The surface we followed lay on a bacterial riboflavin kinase, where several strands and their adjoining loops met a stretch of helix. A nanobody covered this patch, and we watched it change round by round, each substitution being made on the best version so far, the working design. Every structure and outcome here was computed rather than measured, with effects judged by comparing predicted interfaces.

The target's sequence was: MKTSISGKVIQGRGKGKKLGFPTINIELNEKIGSGVYAGKVNIDNKEYKAGVFINNRGTLLGAHIIGFSGDLYGEEIEIEIGEKIREVMKFDSDQDLRQQIKSDIEKICLRGL

The nanobody started as: EVQLLESGGGEVQPGGSLRLSCAASGFTLRIYVTSWYRQAPGKQREWVSTIDVNGNTNYAESVKGRFTISRDNAKNTLYLQMSSLRAEDTAVYYCAARLSITFLGGRRPIIIELYWGQGTLVTVKP

Here is the predicted structure of the unmutated complex.
Amino acid sequence: MKTSISGKVIQGRGKGKKLGFPTINIELNEKIGSGVYAGKVNIDNKEYKAGVFINNRGTLLGAHIIGFSGDLYGEEIEIEIGEKIREVMKFDSDQDLRQQIKSDIEKICLRGL
Amino acid sequence: EVQLLESGGGEVQPGGSLRLSCAASGFTLRIYVTSWYRQAPGKQREWVSTIDVNGNTNYAESVKGRFTISRDNAKNTLYLQMSSLRAEDTAVYYCAARLSITFLGGRRPIIIELYWGQGTLVTVKP
Repeated sequence: MKTSISGKVIQGRGKGKKLGFPTINIELNEKIGSGVYAGKVNIDNKEYKAGVFINNRGTLLGAHIIGFSGDLYGEEIEIEIGEKIREVMKFDSDQDLRQQIKSDIEKICLRGL
Repeated sequence: EVQLLESGGGEVQPGGSLRLSCAASGFTLRIYVTSWYRQAPGKQREWVSTIDVNGNTNYAESVKGRFTISRDNAKNTLYLQMSSLRAEDTAVYYCAARLSITFLGGRRPIIIELYWGQGTLVTVKP
């Protein structure tokens, strides 16, 4: 089952957690468990696959948009949240974060093999 | 082992055509932003063309209308069709594959991986 949200991108904040990336806080109308989810982001009528991060309060923490280059600040976007792929994790280094993001991208983009 | 391998270079007369290929092994090309670059002797490497994950293409002004980039995801191969070749197109041509993300709330992409090929020489005779 898919859940869609939309809104304008504002500056993200990373507080109290070692996630290794900027975060934003968007309250969800639907109860969705914490984790990292496969998702889709629609930007300027183009669809991109994404990893979507949700905290234990059901707040969308952020997303990483695969293959997109550009400044999203102030853009109107739509996020479609799909299947959970893993729990939220803490990382000791940028290298560990990058390796996990690569693994996430493979799951999100190639898992239908 | 990860590899990008260019082929299809050679000598050609002005006005001629060549098709360059870049075969990827050890990774799946379709999730990467893929590009061609070239480097003429004594010059800096310059961008030629890019095809993104959605198939959108872009070209340097110097090659627009003469070169066509394409990607065959089933063959895991990037191509550059070159036509109306000129002496100034003489260079070693490199393919590149870039895996990047943009965080929502961030302002610029983060490069997760960047791979380069070894190059293939194109010579346009005077």

Residues were numbered sequentially along each chain, with no antibody scheme. The binder's CDR3 ran past target Ala63 to Phe68, while CDR1 rested on the helix near target Cys109.

Round one paired I31T with V33I, and predicted affinity held steady. In CDR1, Ile31 had touched target Cys109 and Leu110, and threonine traded Leu110 for Ile105. Binder Ile33 settled against target Gly67, which valine had only grazed. These shifts brought no net benefit, and neither substitution was kept.

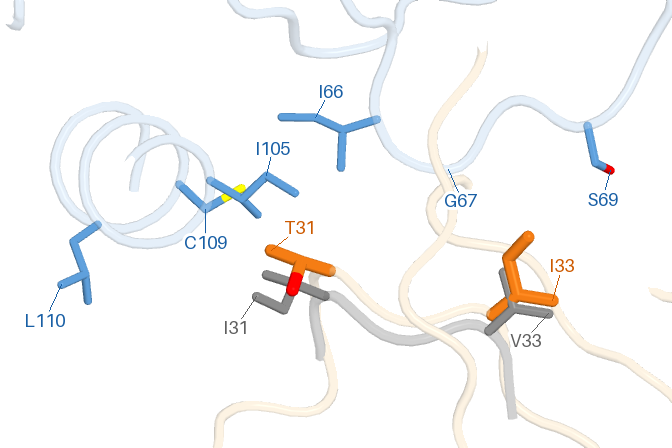
I31T and V33I are shown near target Gly67, Ile105, Cys109 and Leu110, with old side chains gray, new ones orange and target residues blue. Only one of the repeated predictions is pictured each time, with dashes for its possible hydrogen bonds; the text counts only contacts that most of the models share.

In round two's N56D variant, the modelled interaction was preserved. Asn56 in CDR2 had scarcely reached target Lys46, whereas aspartate formed a salt bridge with it. The cost of taking charges out of water may have cancelled the gain, and asparagine stayed.

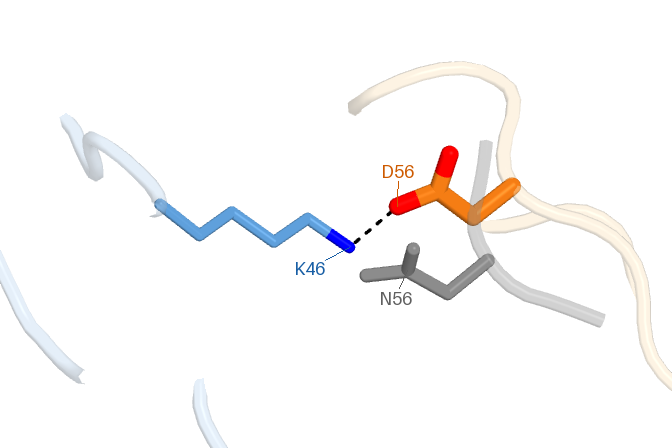
N56D is shown beside target Lys46.

With L99M and G106A in round three, the binder's predicted hold was stronger. In CDR3, Met99 lay against target Lys102 and Ile105, as leucine had. Binder Ala106 brushed target Pro22 and Gly70, where glycine had brushed Pro22 and Asp71. Such similar contacts did not explain the gain, and neither substitution could be credited alone. Both entered the working design.

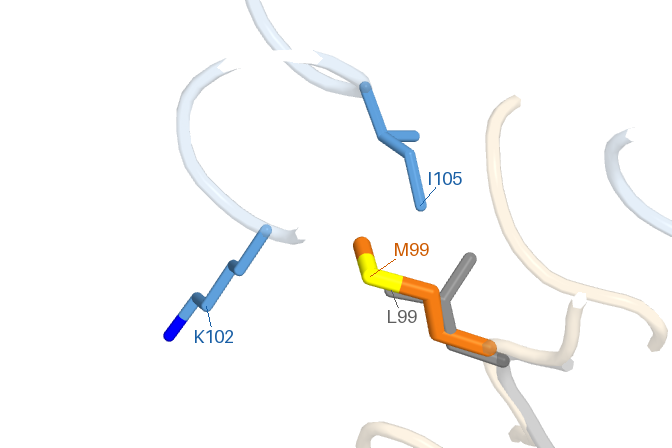
L99M is shown with target Lys102 and Ile105.

Round four brought L104V, and predicted affinity rose. Like leucine, this CDR3 valine touched target Val9, Ile24 and Ala63 and made a backbone hydrogen bond to Ala63, but it exchanged Ile77 for Ile65. Binder Thr102 now reached target Leu72, and binder Ala106 gained backbone bonds to target Leu72 and Tyr73. Perhaps the shorter side chain let the loop seat more closely. Valine was carried forward.

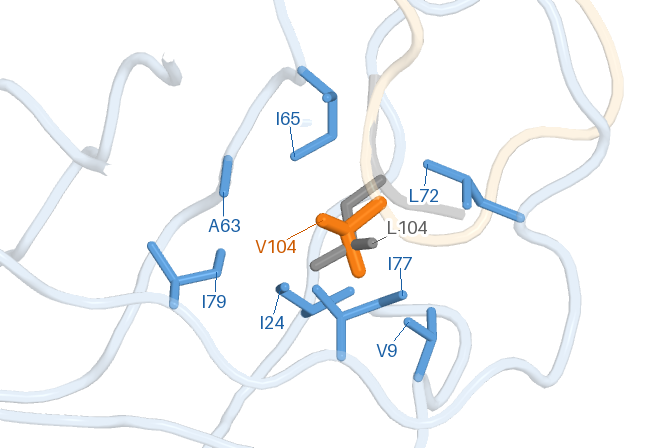
L104V is shown among target Val9, Ile24, Ala63, Ile65, Leu72 and Ile77.

In round five's I101W and R107V variant, the computed interaction was greatly weakened. Binder Ile101 had nestled against target His64, Ile66 and the target's own Ile101, while binder Arg107 had touched target Tyr73 and formed a salt bridge with Asp71. The variant could not be placed reliably, so crowding by tryptophan and loss of the charge pair remained guesses. Both substitutions were dropped.

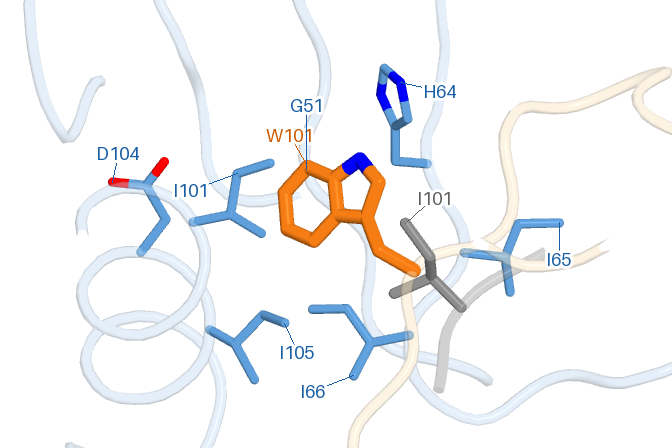
I101W is shown with target His64, Ile66, Ile101 and Ile105.

With R30N in round six, the expected hold was much weaker. Arg30 in CDR1 had only skimmed target Cys109 and Leu110, and asparagine made no lasting contact. Binder Ile31 lost target Glu106, and binder Thr102 and Ala106 lost their links to target Leu72. Arginine may have helped orient the binder, though its own contacts hardly explained so large a drop. It stayed.

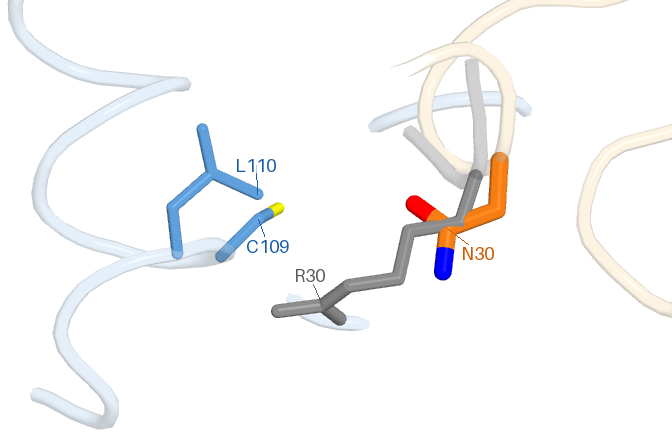
R30N is shown near target Cys109 and Leu110.

When the binder carried T102S in round seven, predicted affinity fell sharply. Serine kept threonine's hydrogen bonds to the backbone of target Ile65 and Phe68 but no longer touched Leu72. Binder Ala106 also lost its backbone bonds, and binder Ile101 lost target Ile66. Threonine's methyl group seemed to brace this part of CDR3, and it was retained.

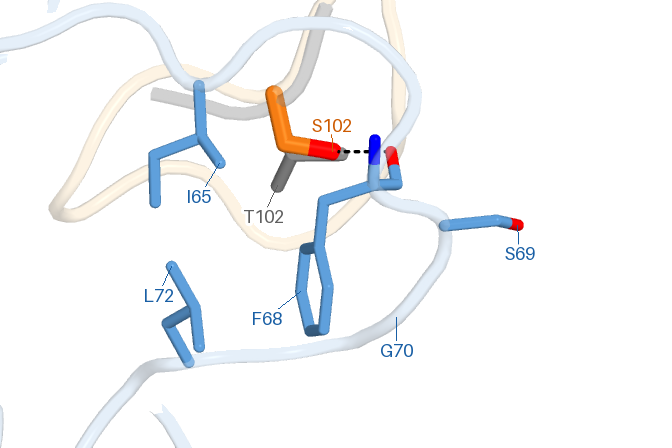
T102S is shown with target Ile65, Phe68 and Leu72.

In round eight's V53T variant, the modelled interaction was maintained. Val53 in CDR2 had lightly touched target Ile66 and Gly67, and the more polar threonine found no steady partner. Apparently there was little to lose, and the working design stood.

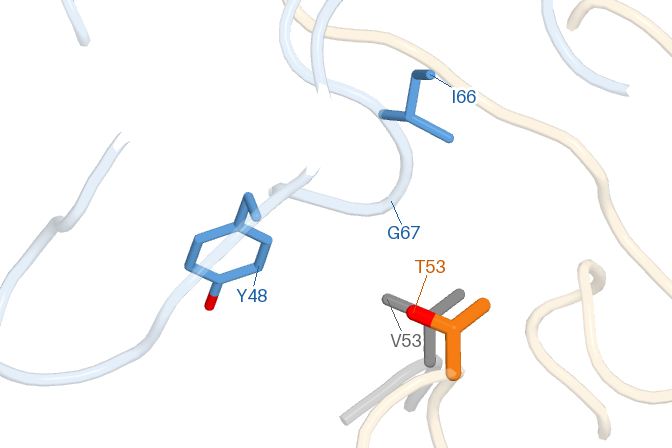
V53T is shown near target Tyr48, Ile66 and Gly67.

With I101E in round nine, the predicted hold was far weaker. The binder's isoleucine had fitted against target His64, Ile66 and Ile101, but with glutamate no trustworthy arrangement emerged. A charge was probably unwelcome in this largely hydrophobic spot, and isoleucine remained.

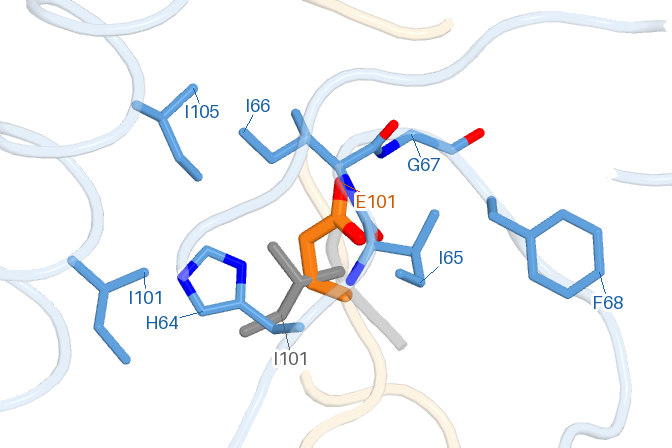
I101E is laid onto the earlier design's pose, beside target His64, Ile66 and Ile101.

Round ten introduced I112V, and expected affinity fell. Ile112 in CDR3 had spanned target Ile101 and Lys102 on the helix, whereas valine reached only Lys102. Being one carbon shorter likely cost it hydrophobic contact, and it was set aside.

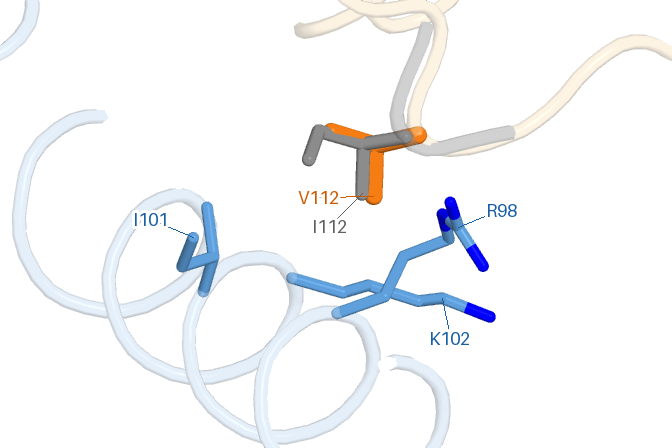
I112V is shown with target Arg98, Ile101 and Lys102.

In round eleven's S100L variant, the computed interaction was strengthened. Ser100 in CDR3 had offered just a backbone hydrogen bond to target Gly67. Leucine kept that bond and also lay along target Gly67, Phe68 and Ser69, plausibly burying loop surface that serine had left open. Leu100 joined the working design.

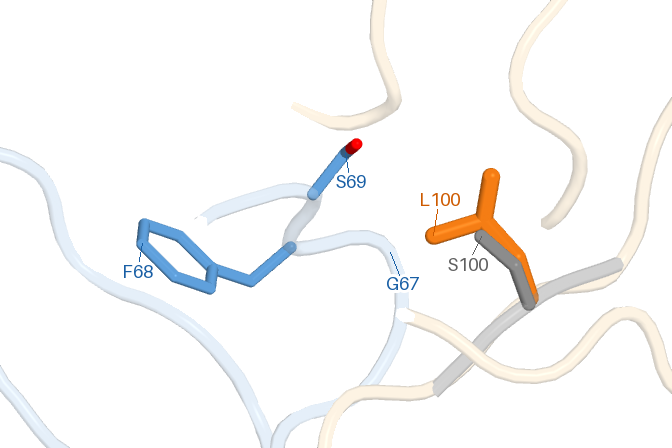
S100L is shown against target Gly67, Phe68 and Ser69.

With P109L in round twelve, the modelled hold was much weaker. Both proline and leucine touched target Ser69, but binder Leu100 now lost that residue, and binder Thr102 and Ala106 lost their links to target Leu72. Proline's rigid ring may have been holding CDR3 in shape, and it stayed.

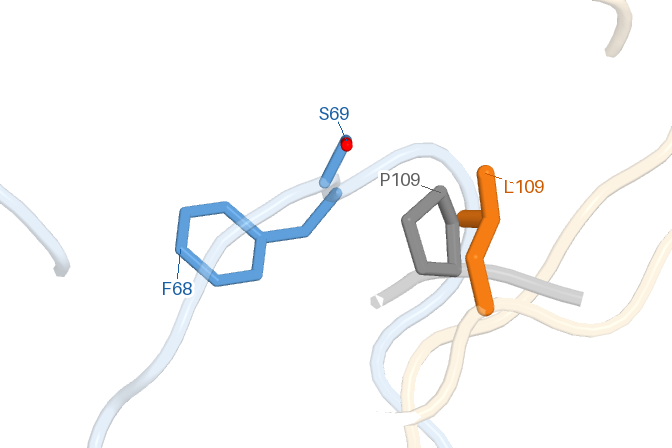
P109L is shown with target Phe68 and Ser69.

When the binder carried L100I in round thirteen, predicted affinity stayed level. Isoleucine kept the backbone bond and the contacts with target Gly67 and Ser69 while giving up Phe68. That suggested nonpolar bulk mattered more here than touching Phe68 itself. The working design kept leucine.

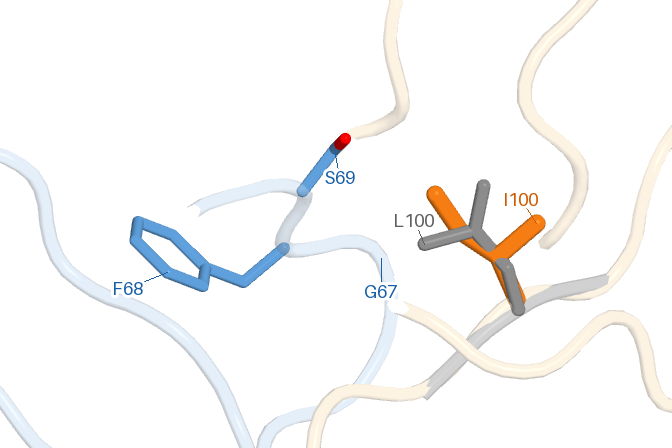
L100I is shown beside target Gly67, Phe68 and Ser69.

Round fourteen returned to N56D, and the computed interaction was preserved. By now binder Asn56 rested against target Lys46, and aspartate added a salt bridge to that contact. Again the charge pair brought no evident advantage, and it was not adopted.

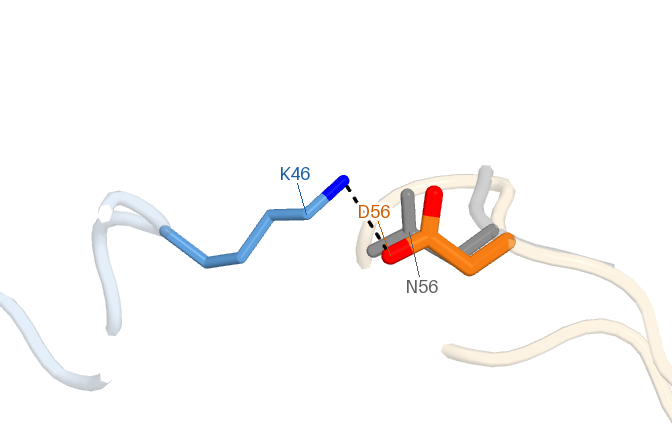
N56D is shown with target Lys46.

With I112E in round fifteen, the predicted hold was far weaker. Glutamate kept neither of isoleucine's contacts with target Ile101 and Lys102. Other contacts shifted too, with binder Thr28 and Ile31 leaving target Leu110. Taken with the valine result, this suggested a need for nonpolar reach, despite the nearby lysine. Ile112 remained.

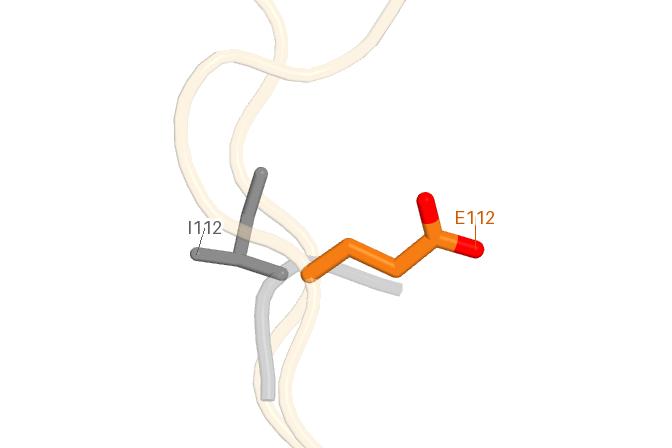
I112E is shown with the old binder laid onto the new pose, where no target residue is near enough to be drawn.

Round sixteen combined F103L with R107L, and expected affinity dropped steeply. Binder Leu103 kept phenylalanine's partners, target Phe21 and His64, and added Pro22. Binder Leu107 lost arginine's contact with target Tyr73 and its salt bridge to Asp71, and other CDR3 links to target Ser69 and Leu72 went too. Losing arginine was a plausible cause, but it was never replaced alone. Neither substitution was kept.

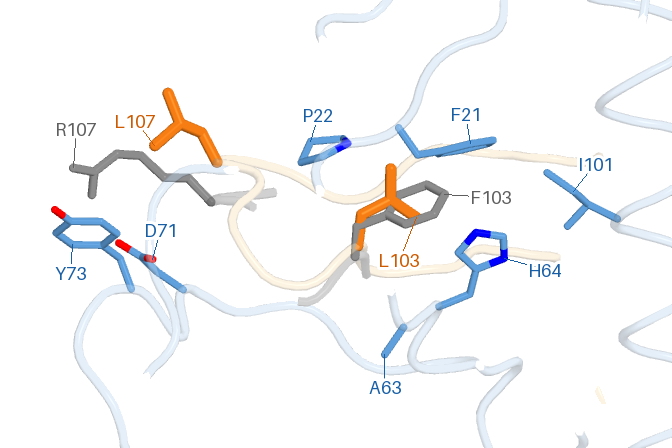
F103L and R107L are shown with target Phe21, Pro22, His64, Asp71 and Tyr73.

The best design overall therefore carried L99M, S100L, L104V and G106A. It was predicted to bind far better than the start, and its interface was modelled with confidence.

Its sequence was: EVQLLESGGGEVQPGGSLRLSCAASGFTLRIYVTSWYRQAPGKQREWVSTIDVNGNTNYAESVKGRFTISRDNAKNTLYLQMSSLRAEDTAVYYCAARMLITFVGARRPIIIELYWGQGTLVTVKP

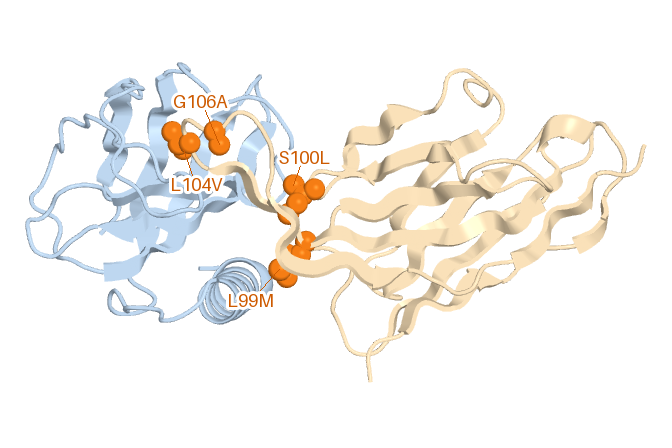
The whole final complex is shown with the target pale blue, the binder pale orange and the side chains that differ from the start as orange spheres.

So what did this target want? The predictions favored a CDR3 fastened by backbone hydrogen bonds to target Ala63, Ile65, Gly67, Leu72 and Tyr73, with closely fitted side chains along it. On the binder, that meant leucine or isoleucine at 100, isoleucine at 101, threonine with its methyl group at 102, a compact valine at 104 and proline at 109. Against the target helix they favored binder Ile112 and, for less obvious reasons, Arg30. Binder Met99 and Ala106 were supported only as a pair, and the case for the aromatic Phe103 and the positive Arg107 also rested on combined substitutions.

The predictions argued against glutamate at binder positions 101 and 112, trimming Thr102 or Ile112, and putting leucine at 109 or asparagine at 30. They were indifferent to the CDR2 substitutions tried, even an added salt bridge. Every predicted gain came from adjusting nonpolar side chains in CDR3 while keeping its backbone bonds to the target.